# Side-chain substitutions in an antibody against a bacterial archease domain-containing protein

The target, an archease domain-containing protein from Bacteria: MHELFEHTADLGLRATAPALDALFAEVAACLVSAMVEDPARVQPAQELQIEIAGADREFLLFDWLKELLLRFETDRMLFASFDVRVGEAGLTATVRGESFDPDRHTFAHEVKAITYHELKVIEVDGAWLAEVIVDI

The starting antibody Fv, numbered sequentially along each chain: VH: EVQLVESGGGLVQPGGSLRLSCAASGFISLLGWIHWVRQAPGKGLEWVASIFPYDGDTYYADSVKGRFTISADTSKNTAYLQMNSLRAEDTAVYYCAREDMIEGVSGMQYWGQGTLVTVSS VL: DIQMTQSPSSLSASVGDRVTITCRASQSVKLYLAWYQQKPGKAPKLLIYSASSLQSGVPSRFSGSRSGTDFTLTISSLQPEDFATYYCQQNFLNPWTFGQGTKVEIK

Predicted structure:
């Protein structure tokens, strides 16, 4: 599951999952929920493959979210589903979504950047937690 | 099965203090919220305070900021509400509630029976 | 602060009636909306979370829906055990706020 939280003038993303692969998918879904009013209206019409190298889980999460944000900024791409595999040397993902459509999608926040502030990826009580602050 | 039991309610004079406890039984994850919610006699529900025990983040209703302190002792599966400078309008049944993020439920799934706090001169 | 306004404040209904309770948020709460049932002398009970998801053990006659900032709890066929007070709550942004409640009474 995931939730948004207030952090001064910015916005926090928090997610939990039973496994690291699912955690990265949940944080991505949380990012989309910050960007649009109703994420359920994003259709999984197009499929993309994403590969990101990195051994540090926290920096890998940062780079993962930055890639999704970049795809929105450059291609107006919004994502509905995320199949993520996180390994020791990075991640691979199949993501599905569509281009922003003003008839179906309403902006919520303008997410300007992913930050390193309070960035964490930790295992607690047999589950995973991620937190990160985004600039809005 | 998660069960929550509040204790520490009672009669107190205005300006006084009380400490409420919320003891949990069963498995309690650090990844979830503990809330205090109160209900004045004949009135609706009012959120009072919340804590996320993993990192100790706390939040308060404006009506109690600076007077009430929520805390958790994770080794004892117990949360507390320290209530200072009590006023007549703080008279209510106080419930503790739990939101467990691992279960994927975005809501207060578990509630205690409540403990009555009466502030009267 | 996000204000949650319920309507009606009370209603009278008969067993078997379809009952609809609405909750309006003063600003967007996305899907972060829960519904609770409370009977006299008892703690609240979670019915619906995330606007439309049914909590485990809650009868399927209960449903929730969203249209923008308007949320609806529906009881498709009222049963004797459903006479209670119902609260909505937003858990999007602090302070997390409850609606004022809707009392459902026997007609």
């Amino acid at each position: 599951m995931h939730e948004l939280f207030e952090h001064t003038a910015d916005l926090g993303l928090r997610a939990t999952a039973p496994a690291l692969d699912a955690l990265f998918a949940e944080v991505a879904a949380c990012l989309v929920s910050a960007m649009v009013e109703d994420p359920a209206r994003v259709q999984p019409a197009q499929e993309l493959q994403i590969e990101i190298a990195g051994a540090d889980r926290e920096f890998l999460l940062f780079d993962w979210l930055k890639e999704l944000l970049l795809r929105f900024e450059t291609d107006r791409m919004l994502f509905a589903s995320f199949d993520v595999r996180v390994g020791e040397a990075g991640l691979t993902a199949t993501v599905r979504g569509e281009s922003f459509d003003p008839d179906r999608h309403t902006f919520a926040h303008e997410v300007k950047a992913i930050t390193y502030h309070e960035l964490k990826v930790i295992e607690v009580d047999g589950a995973w937690l991620a937190e990160v602050i985004v600039d809005i | 099965e998660v069960q929550l039991v509040e204790s520490g309610g009672g009669l107190v004079q205005p300006g006084g203090s009380l400490r409420l406890s919320c003891a949990a039984s069963g498995f309690i994850s650090l990844l979830g919220w503990i809330h205090w919610v109160r209900q004045a006699p004949g009135k609706g529900l009012e959120w009072v305070a919340s804590i996320f025990p993993y990192d100790g983040d706390t939040y308060y209703a404006d009506s109690v900021k600076g007077r009430f302190t929520i805390s958790a002792d994770t080794s004892k599966n117990t949360a507390y509400l320290q209530m200072n400078s009590l006023r007549a309008e703080d008279t209510a049944v106080y419930y503790c509630a739990r939101e467990d993020m691992i279960e994927g439920v975005s809501g207060m799934q578990y509630w205690g029976q409540g403990t009555l706090v009466t502030v009267s001169s | 602060d996000i204000q949650m306004t319920q309507s009606p404040s009370s209603l009278s209904a008969s067993v078997g009636d379809r009952v609809t309770i609405t909750c309006r948020a003063s600003q967007s709460v996305k899907l972060y909306l829960a519904w609770y049932q409370q009977k006299p002398g008892k703690a609240p009970k979670l019915l619906i979370y995330s606007a439309s998801s049914l909590q485990s053990g809650v009868p399927s006659r209960f449903s929730g829906s969203r249209s923008g900032t308007d949320f609806t709890l529906t009881i498709s066929s009222l049963q004797p055990e459903d006479f209670a007070t119902y609260y909505c709550q937003q858990n999007f942004l602090n302070p997390w706020t409850f609606g004022q409640g809707t009392k459902v009474e026997i007609k």

All structures and binding outcomes here are computed predictions, not laboratory measurements.

## Candidate 1

Heavy L30N + heavy G104H + light K30H is strongly disfavored by the calculation against the starting design, which remains the running best. There, heavy L30 in CDR-H1 rests on target V124, and heavy G104 in CDR-H3 grazes target M1. Light K30 in CDR-L1 lies against target L4 and hydrogen bonds to the backbone of target S33 and V36, a reach that histidine may lack. The candidate has no reliable pose, so the cause is uncertain.

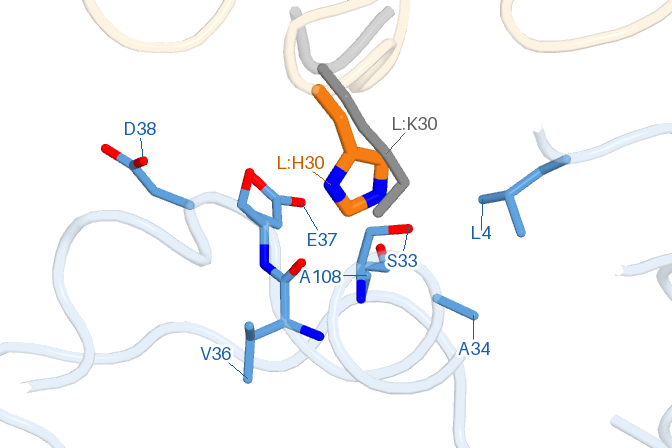
Light K30H near target L4, S33 and V36, with the old side chain gray, the new one orange and target residues blue. The close-ups each come from a single predicted structure, whose polar contacts are dashed; the description keeps to bonds found in a majority of the models.

## Candidate 2

Heavy F52Y + light S28Y is predicted to be very harmful and is dropped. In the running best, heavy F52 in CDR-H2 leans on target R14, and light S28 hydrogen bonds to E37 in a target loop. Both substitutions add bulk, but the model cannot place the antibody confidently enough to show whether crowding is responsible.

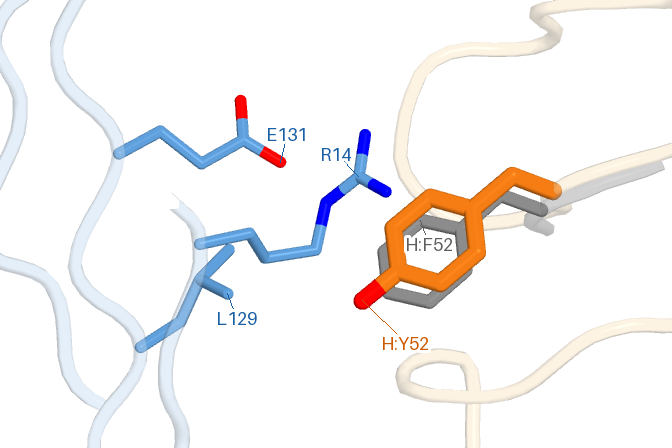
Heavy F52Y near target R14, L129 and E131.

## Candidate 3

The calculation favors light Y32W + light F92L + light L93F, which becomes the running best. In CDR-L1, light Y32 meets only target E3, whereas tryptophan covers target H2, E3, L4 and S33. In CDR-L3, light L92 keeps the contact with target L4, and light F93 extends its position's reach from target E6 to L4, F5 and L11 as well. Framework residue light R66 also gains a hydrogen bond to the backbone of target E37.

The larger rings plausibly bury more of the target's N-terminal strand, though no substitution is tested alone.

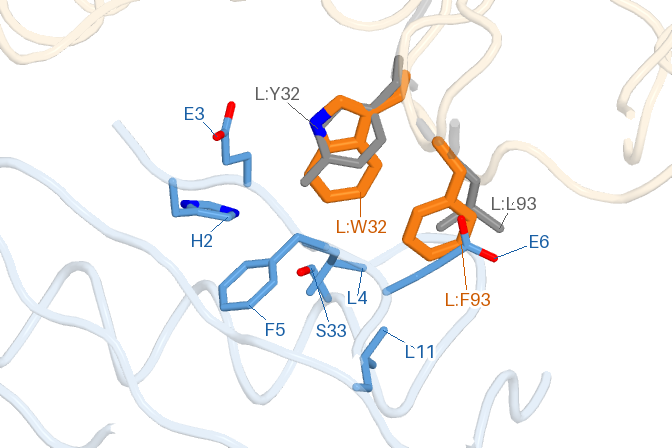
Light Y32W + light L93F beside target H2 through E6, L11 and S33.

## Candidate 4

Heavy I102L + heavy G104D + light V29T is predicted to be helpful and is carried forward. Heavy L102 in CDR-H3 sits on target A127, as isoleucine did. Heavy D104 makes fuller contact with target M1 than glycine did, but brings a negative charge near target E26. Light position 29 has no lasting target contact before or after. These mixed changes do not clearly explain the gain.

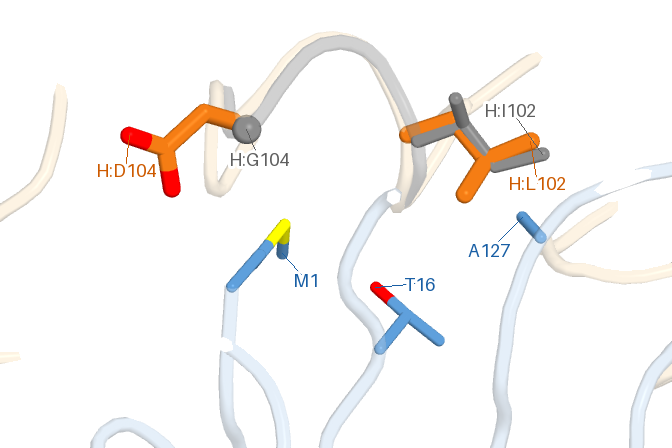
Heavy I102L + heavy G104D near target M1, T16 and A127.

## Candidate 5

Heavy Y54V + light L92I + light F93L is heavily disfavored, leaving the running best unchanged. Heavy Y54 in CDR-H2 spans a hydrophobic patch formed by target strand residues I122, V124 and L129, while valine reaches only V124. Light I92 still meets target L4, but light L93 gives up target L4 and L11. Replacing both rings with smaller side chains probably leaves too much nonpolar surface uncovered.

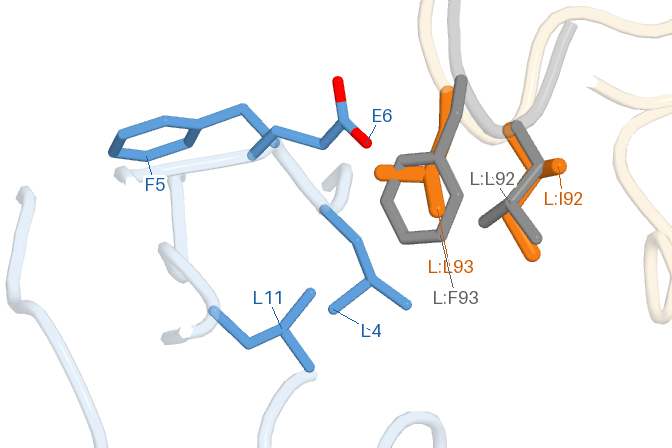
Light F93L + light L92I beside target L4, F5, E6 and L11.

## Candidate 6

Heavy E99M + light L31N is favored by the calculation and takes over as the running best. Heavy E99 in CDR-H3 places a negative charge near target E3, and methionine replaces that pairing with packing against target M1. Light L31 only brushes target E37, D38 and P39, whereas asparagine hydrogen bonds to D38. Relief of repulsion and a better match to an acidic loop could each contribute.

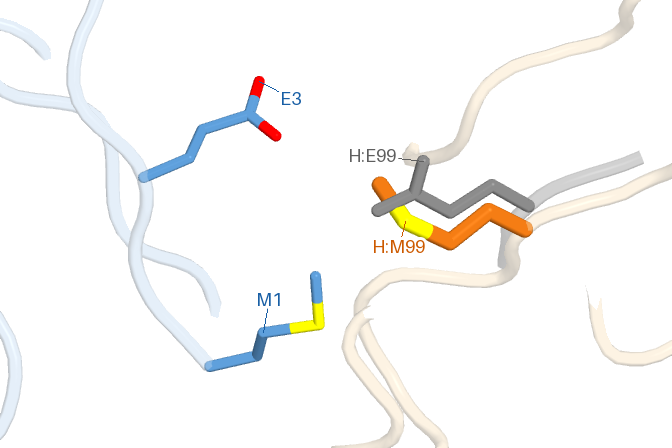
Heavy E99M near target M1 and E3.

## Candidate 7

Heavy L30R + heavy F52Y + light W32F is predicted to be harmful and is not kept. Heavy R30 retains contact with target V124 and adds a salt bridge and backbone hydrogen bond to target D125. Heavy Y52 stays against target R14, although heavy M101 loses that contact. Light F32 merely grazes target H2, surrendering the tryptophan's broad coverage. That loss may outweigh the new polar bonds.

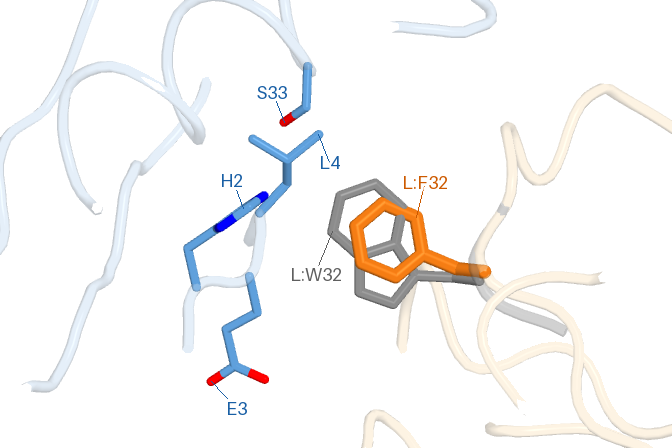
Light W32F beside target H2, E3, L4 and S33.

## Candidate 8

The calculation strongly disfavors heavy Y54L + light S28N + light W32R, so the running best stands. Heavy L54 keeps target V124 and L129 but misses I122. Light N28 preserves the hydrogen bond to target E37. Light R32 trades the tryptophan's packing for a hydrogen bond to the backbone of target H2, and light N31 loses its bond to target D38. A flexible, charged side chain seems a poor replacement for a broad ring, even near an acidic residue.

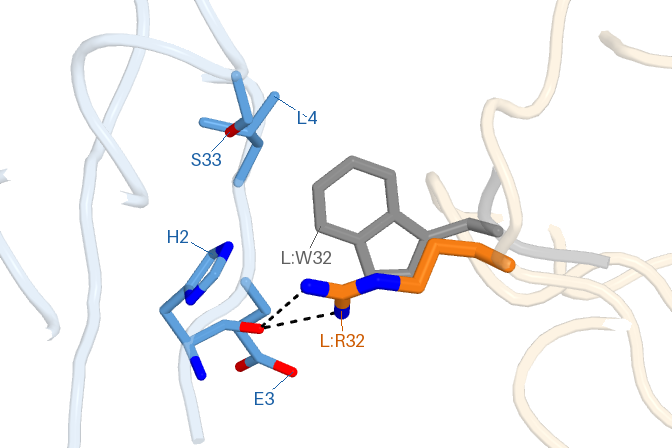
Light W32R beside target H2, E3, L4 and S33.

## Candidate 9

Heavy W33Y + heavy Y54L + light L92F is predicted to do substantial harm and is discarded. Heavy Y33 in CDR-H1 keeps the tryptophan's hydrogen bond to target E3 and adds one to target R14. Light F92, like leucine, lies against target L4. The evident loss is at heavy L54, which holds target V124 but leaves I122 and L129, again suggesting that this patch suits the tyrosine ring.

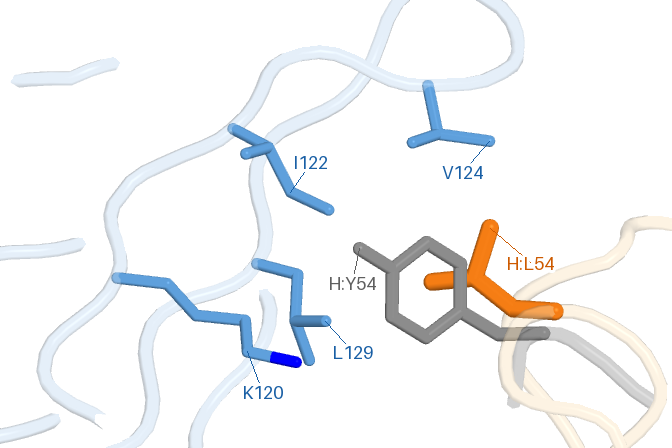
Heavy Y54L near target K120, I122, V124 and L129.

## Candidate 10

Heavy S29R + heavy S106K + light L92I is strongly disfavored and set aside. Heavy S29 grazes target D125, and arginine finds no steady partner. Heavy K106 in CDR-H3 forms a salt bridge with target E3, where serine only brushed target M1. Light I92 largely withdraws from target L4. Weaker packing there, or the cost of stripping water from a new charge, may matter, but the contacts hardly explain so large a decline.

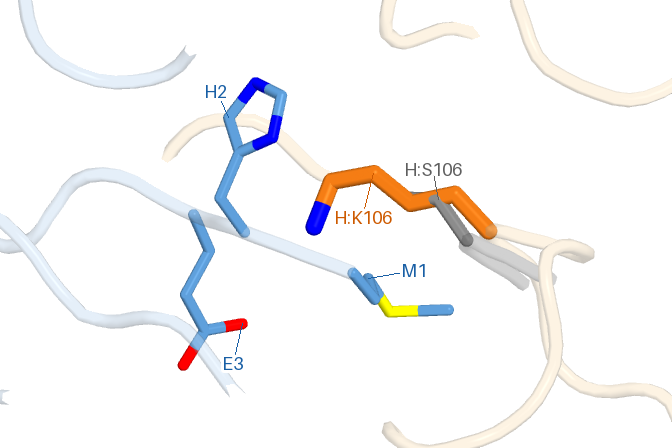
Heavy S106K near target M1, H2 and E3.

## Candidate 11

Heavy D55E + light L92M + light F93M is predicted to be very harmful, and the running best is retained. In CDR-H2, the longer heavy E55 forms salt bridges with target R14 and K120 while staying near the like-charged E131. Light M92 scarcely meets target L4, light M93 loses target L11, and light K30 loses its bond to target S33. Flexible methionines may fit this strand less snugly than leucine and phenylalanine.

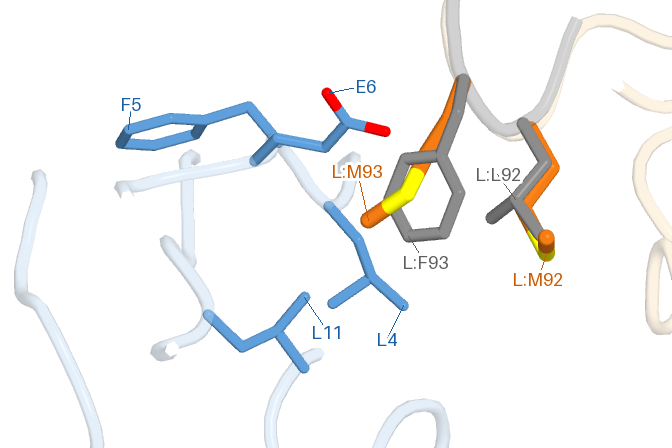
Light F93M + light L92M beside target L4, F5, E6 and L11.

## Candidate 12

The calculation disfavors heavy L30A + heavy Y54N + heavy M101F, and none is carried forward. Heavy A30 gives up target V124, though its backbone bonds to target D125. Polar heavy N54 only skims the hydrophobic patch. In CDR-H3, heavy F101 covers target M1, E3, R14 and T16 as methionine does, but loses the backbone hydrogen bond to T16. Heavy D55 and D57 gain salt bridges, apparently too little to offset these losses.

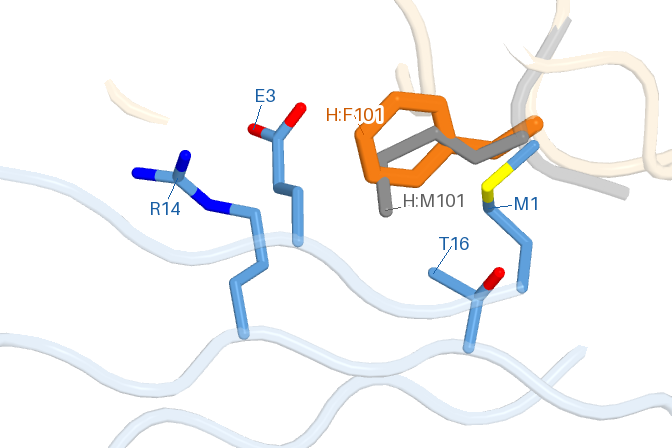
Heavy M101F beside target M1, E3, R14 and T16.

## Candidate 13

Heavy L30D + heavy Y54F + heavy D55T is predicted to be highly harmful and is dropped. No dependable pose emerges. Judging from the running best, heavy D30 would put a charge beside hydrophobic target V124 and acidic D125. Heavy F54 would keep the ring without its hydroxyl, and heavy T55 would remove a like charge near target E131. The aspartate is a plausible suspect, but its effect is not isolated.

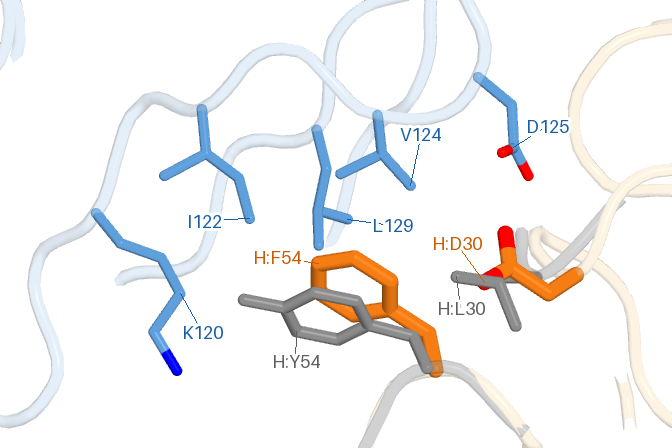
Heavy Y54F + heavy L30D, laid onto the earlier design's pose, near target I122, V124, D125 and L129.

## Candidate 14

Heavy F52V + heavy D100L + light K30H is heavily disfavored, so nothing changes. The candidate cannot be placed with confidence. Valine removes the ring that lies against target R14, while heavy D100 in CDR-H3 has only a glancing contact with target M1 to lose. Light K30H recurs from candidate 1 with a similar result, hinting that lysine's reach to target L4 and S33 matters.

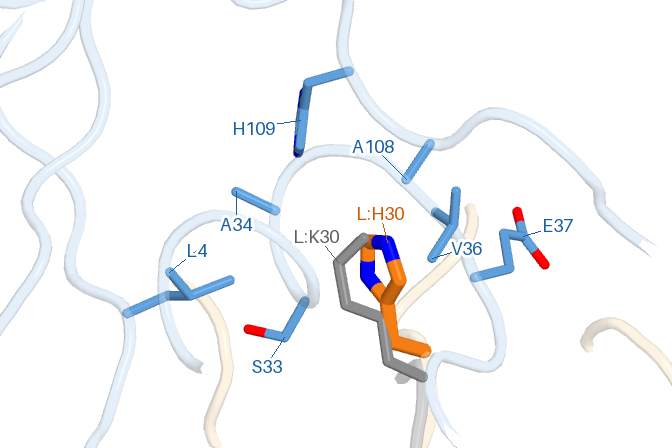
Light K30H near target L4, S33, V36 and E37.

## Candidate 15

The calculation predicts great harm from heavy L30Y + heavy W33F + heavy S106A, which is not kept. Tyrosine enlarges the side chain over target V124, and phenylalanine lacks the ring nitrogen that lets heavy W33 hydrogen bond to target E3. Alanine replaces a serine that only brushes target M1. With the pose uncertain, crowding and a lost bond remain conjectures.

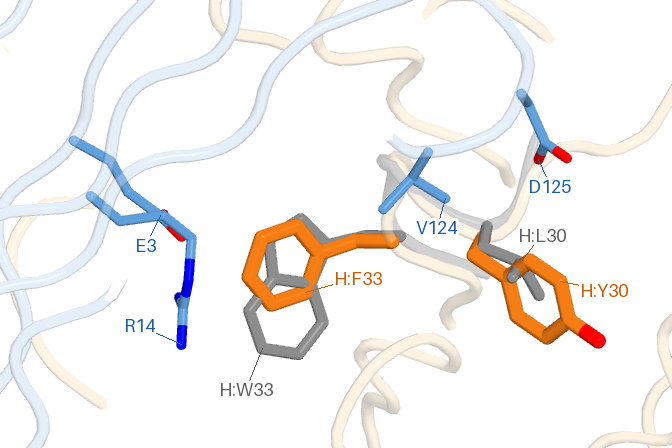
Heavy L30Y + heavy W33F near target E3, R14, V124 and D125.

## Candidate 16

Heavy D55N + heavy L102F + heavy S106W is strongly disfavored and leaves the running best in place. Asparagine would remove the like charge near target E131. The other substitutions put large rings in CDR-H3, where heavy L102 fits against target A17 and A127 and heavy S106 lies near target M1. They may be too bulky, but there is no trustworthy pose to check.

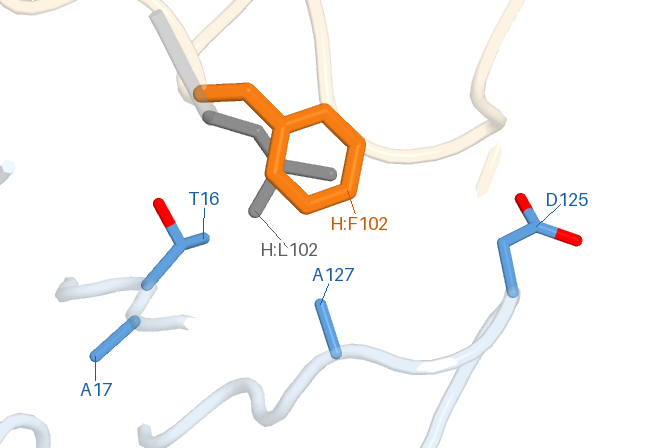
Heavy L102F near target T16, A17, D125 and A127.

## Candidate 17

Heavy S106A + light S28N + light F93K is predicted to be very harmful and is discarded. Heavy A106 grazes target M1 as serine does, and light N28 keeps the bond to target E37. Light K93 makes no lasting contact, even with acidic target E6, abandoning the surface that phenylalanine covers. That is the likeliest cause, together with light K30 leaving target L4 and light N31 leaving target D38.

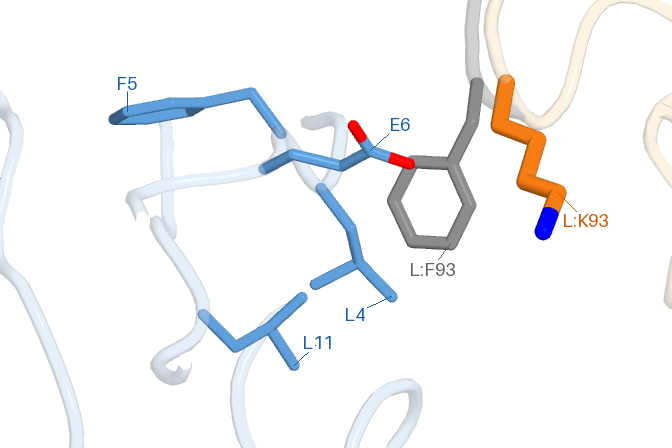
Light F93K beside target L4, F5, E6 and L11.

## The best design and what the predictions favor

Candidate 6 is the overall best, with a confidently modelled interface and a large predicted improvement over the start. It carries heavy E99M + I102L + G104D and light V29T + L31N + Y32W + F92L + L93F.

Its sequence: VH: EVQLVESGGGLVQPGGSLRLSCAASGFISLLGWIHWVRQAPGKGLEWVASIFPYDGDTYYADSVKGRFTISADTSKNTAYLQMNSLRAEDTAVYYCARMDMLEDVSGMQYWGQGTLVTVSS VL: DIQMTQSPSSLSASVGDRVTITCRASQSTKNWLAWYQQKPGKAPKLLIYSASSLQSGVPSRFSGSRSGTDFTLTISSLQPEDFATYYCQQNLFNPWTFGQGTKVEIK

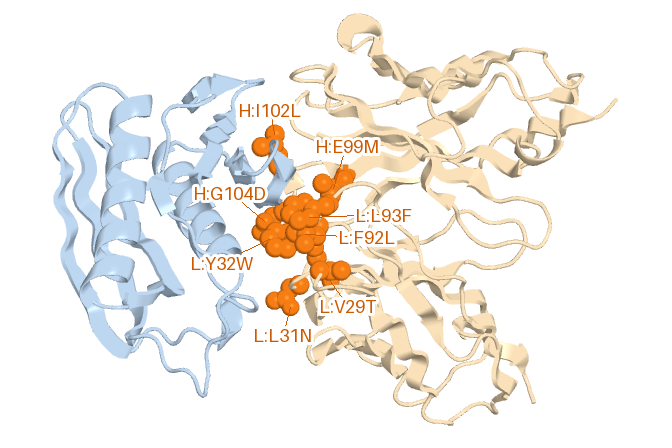
The whole final complex, with the target pale blue, the binder pale orange and side chains that differ from the start as orange spheres.

Because substitutions always come in groups, preferences at single positions are inferences. The predictions favor broad aromatic cover on the target's N-terminal strand and its neighbors: light W32 over target H2, E3, L4 and S33, and light F93 over target L4, F5, E6 and L11, with light L92 alongside. They also favor covering the target's I122, V124 and L129 patch with heavy Y54, supported by leucines at heavy 30 and 31. In CDR-H3, the favored design uses methionines at heavy 99 and 101 against target M1 and a leucine at heavy 102 against target A17 and A127.

Polar partners complete the modelled interface. Heavy W33 bonds to target E3, light K30 to the backbone of target S33, light S28 and R66 to target E37, and light N31 to target D38.

The predictions argue against smaller or charged side chains at light 32, light 93 and heavy 54, and possibly against an acid at heavy 99. Like charges at heavy D55 and D104 appear tolerated, and added salt bridges rescue no candidate that gives up packing. Keep the nonpolar surfaces covered before adding charge pairs.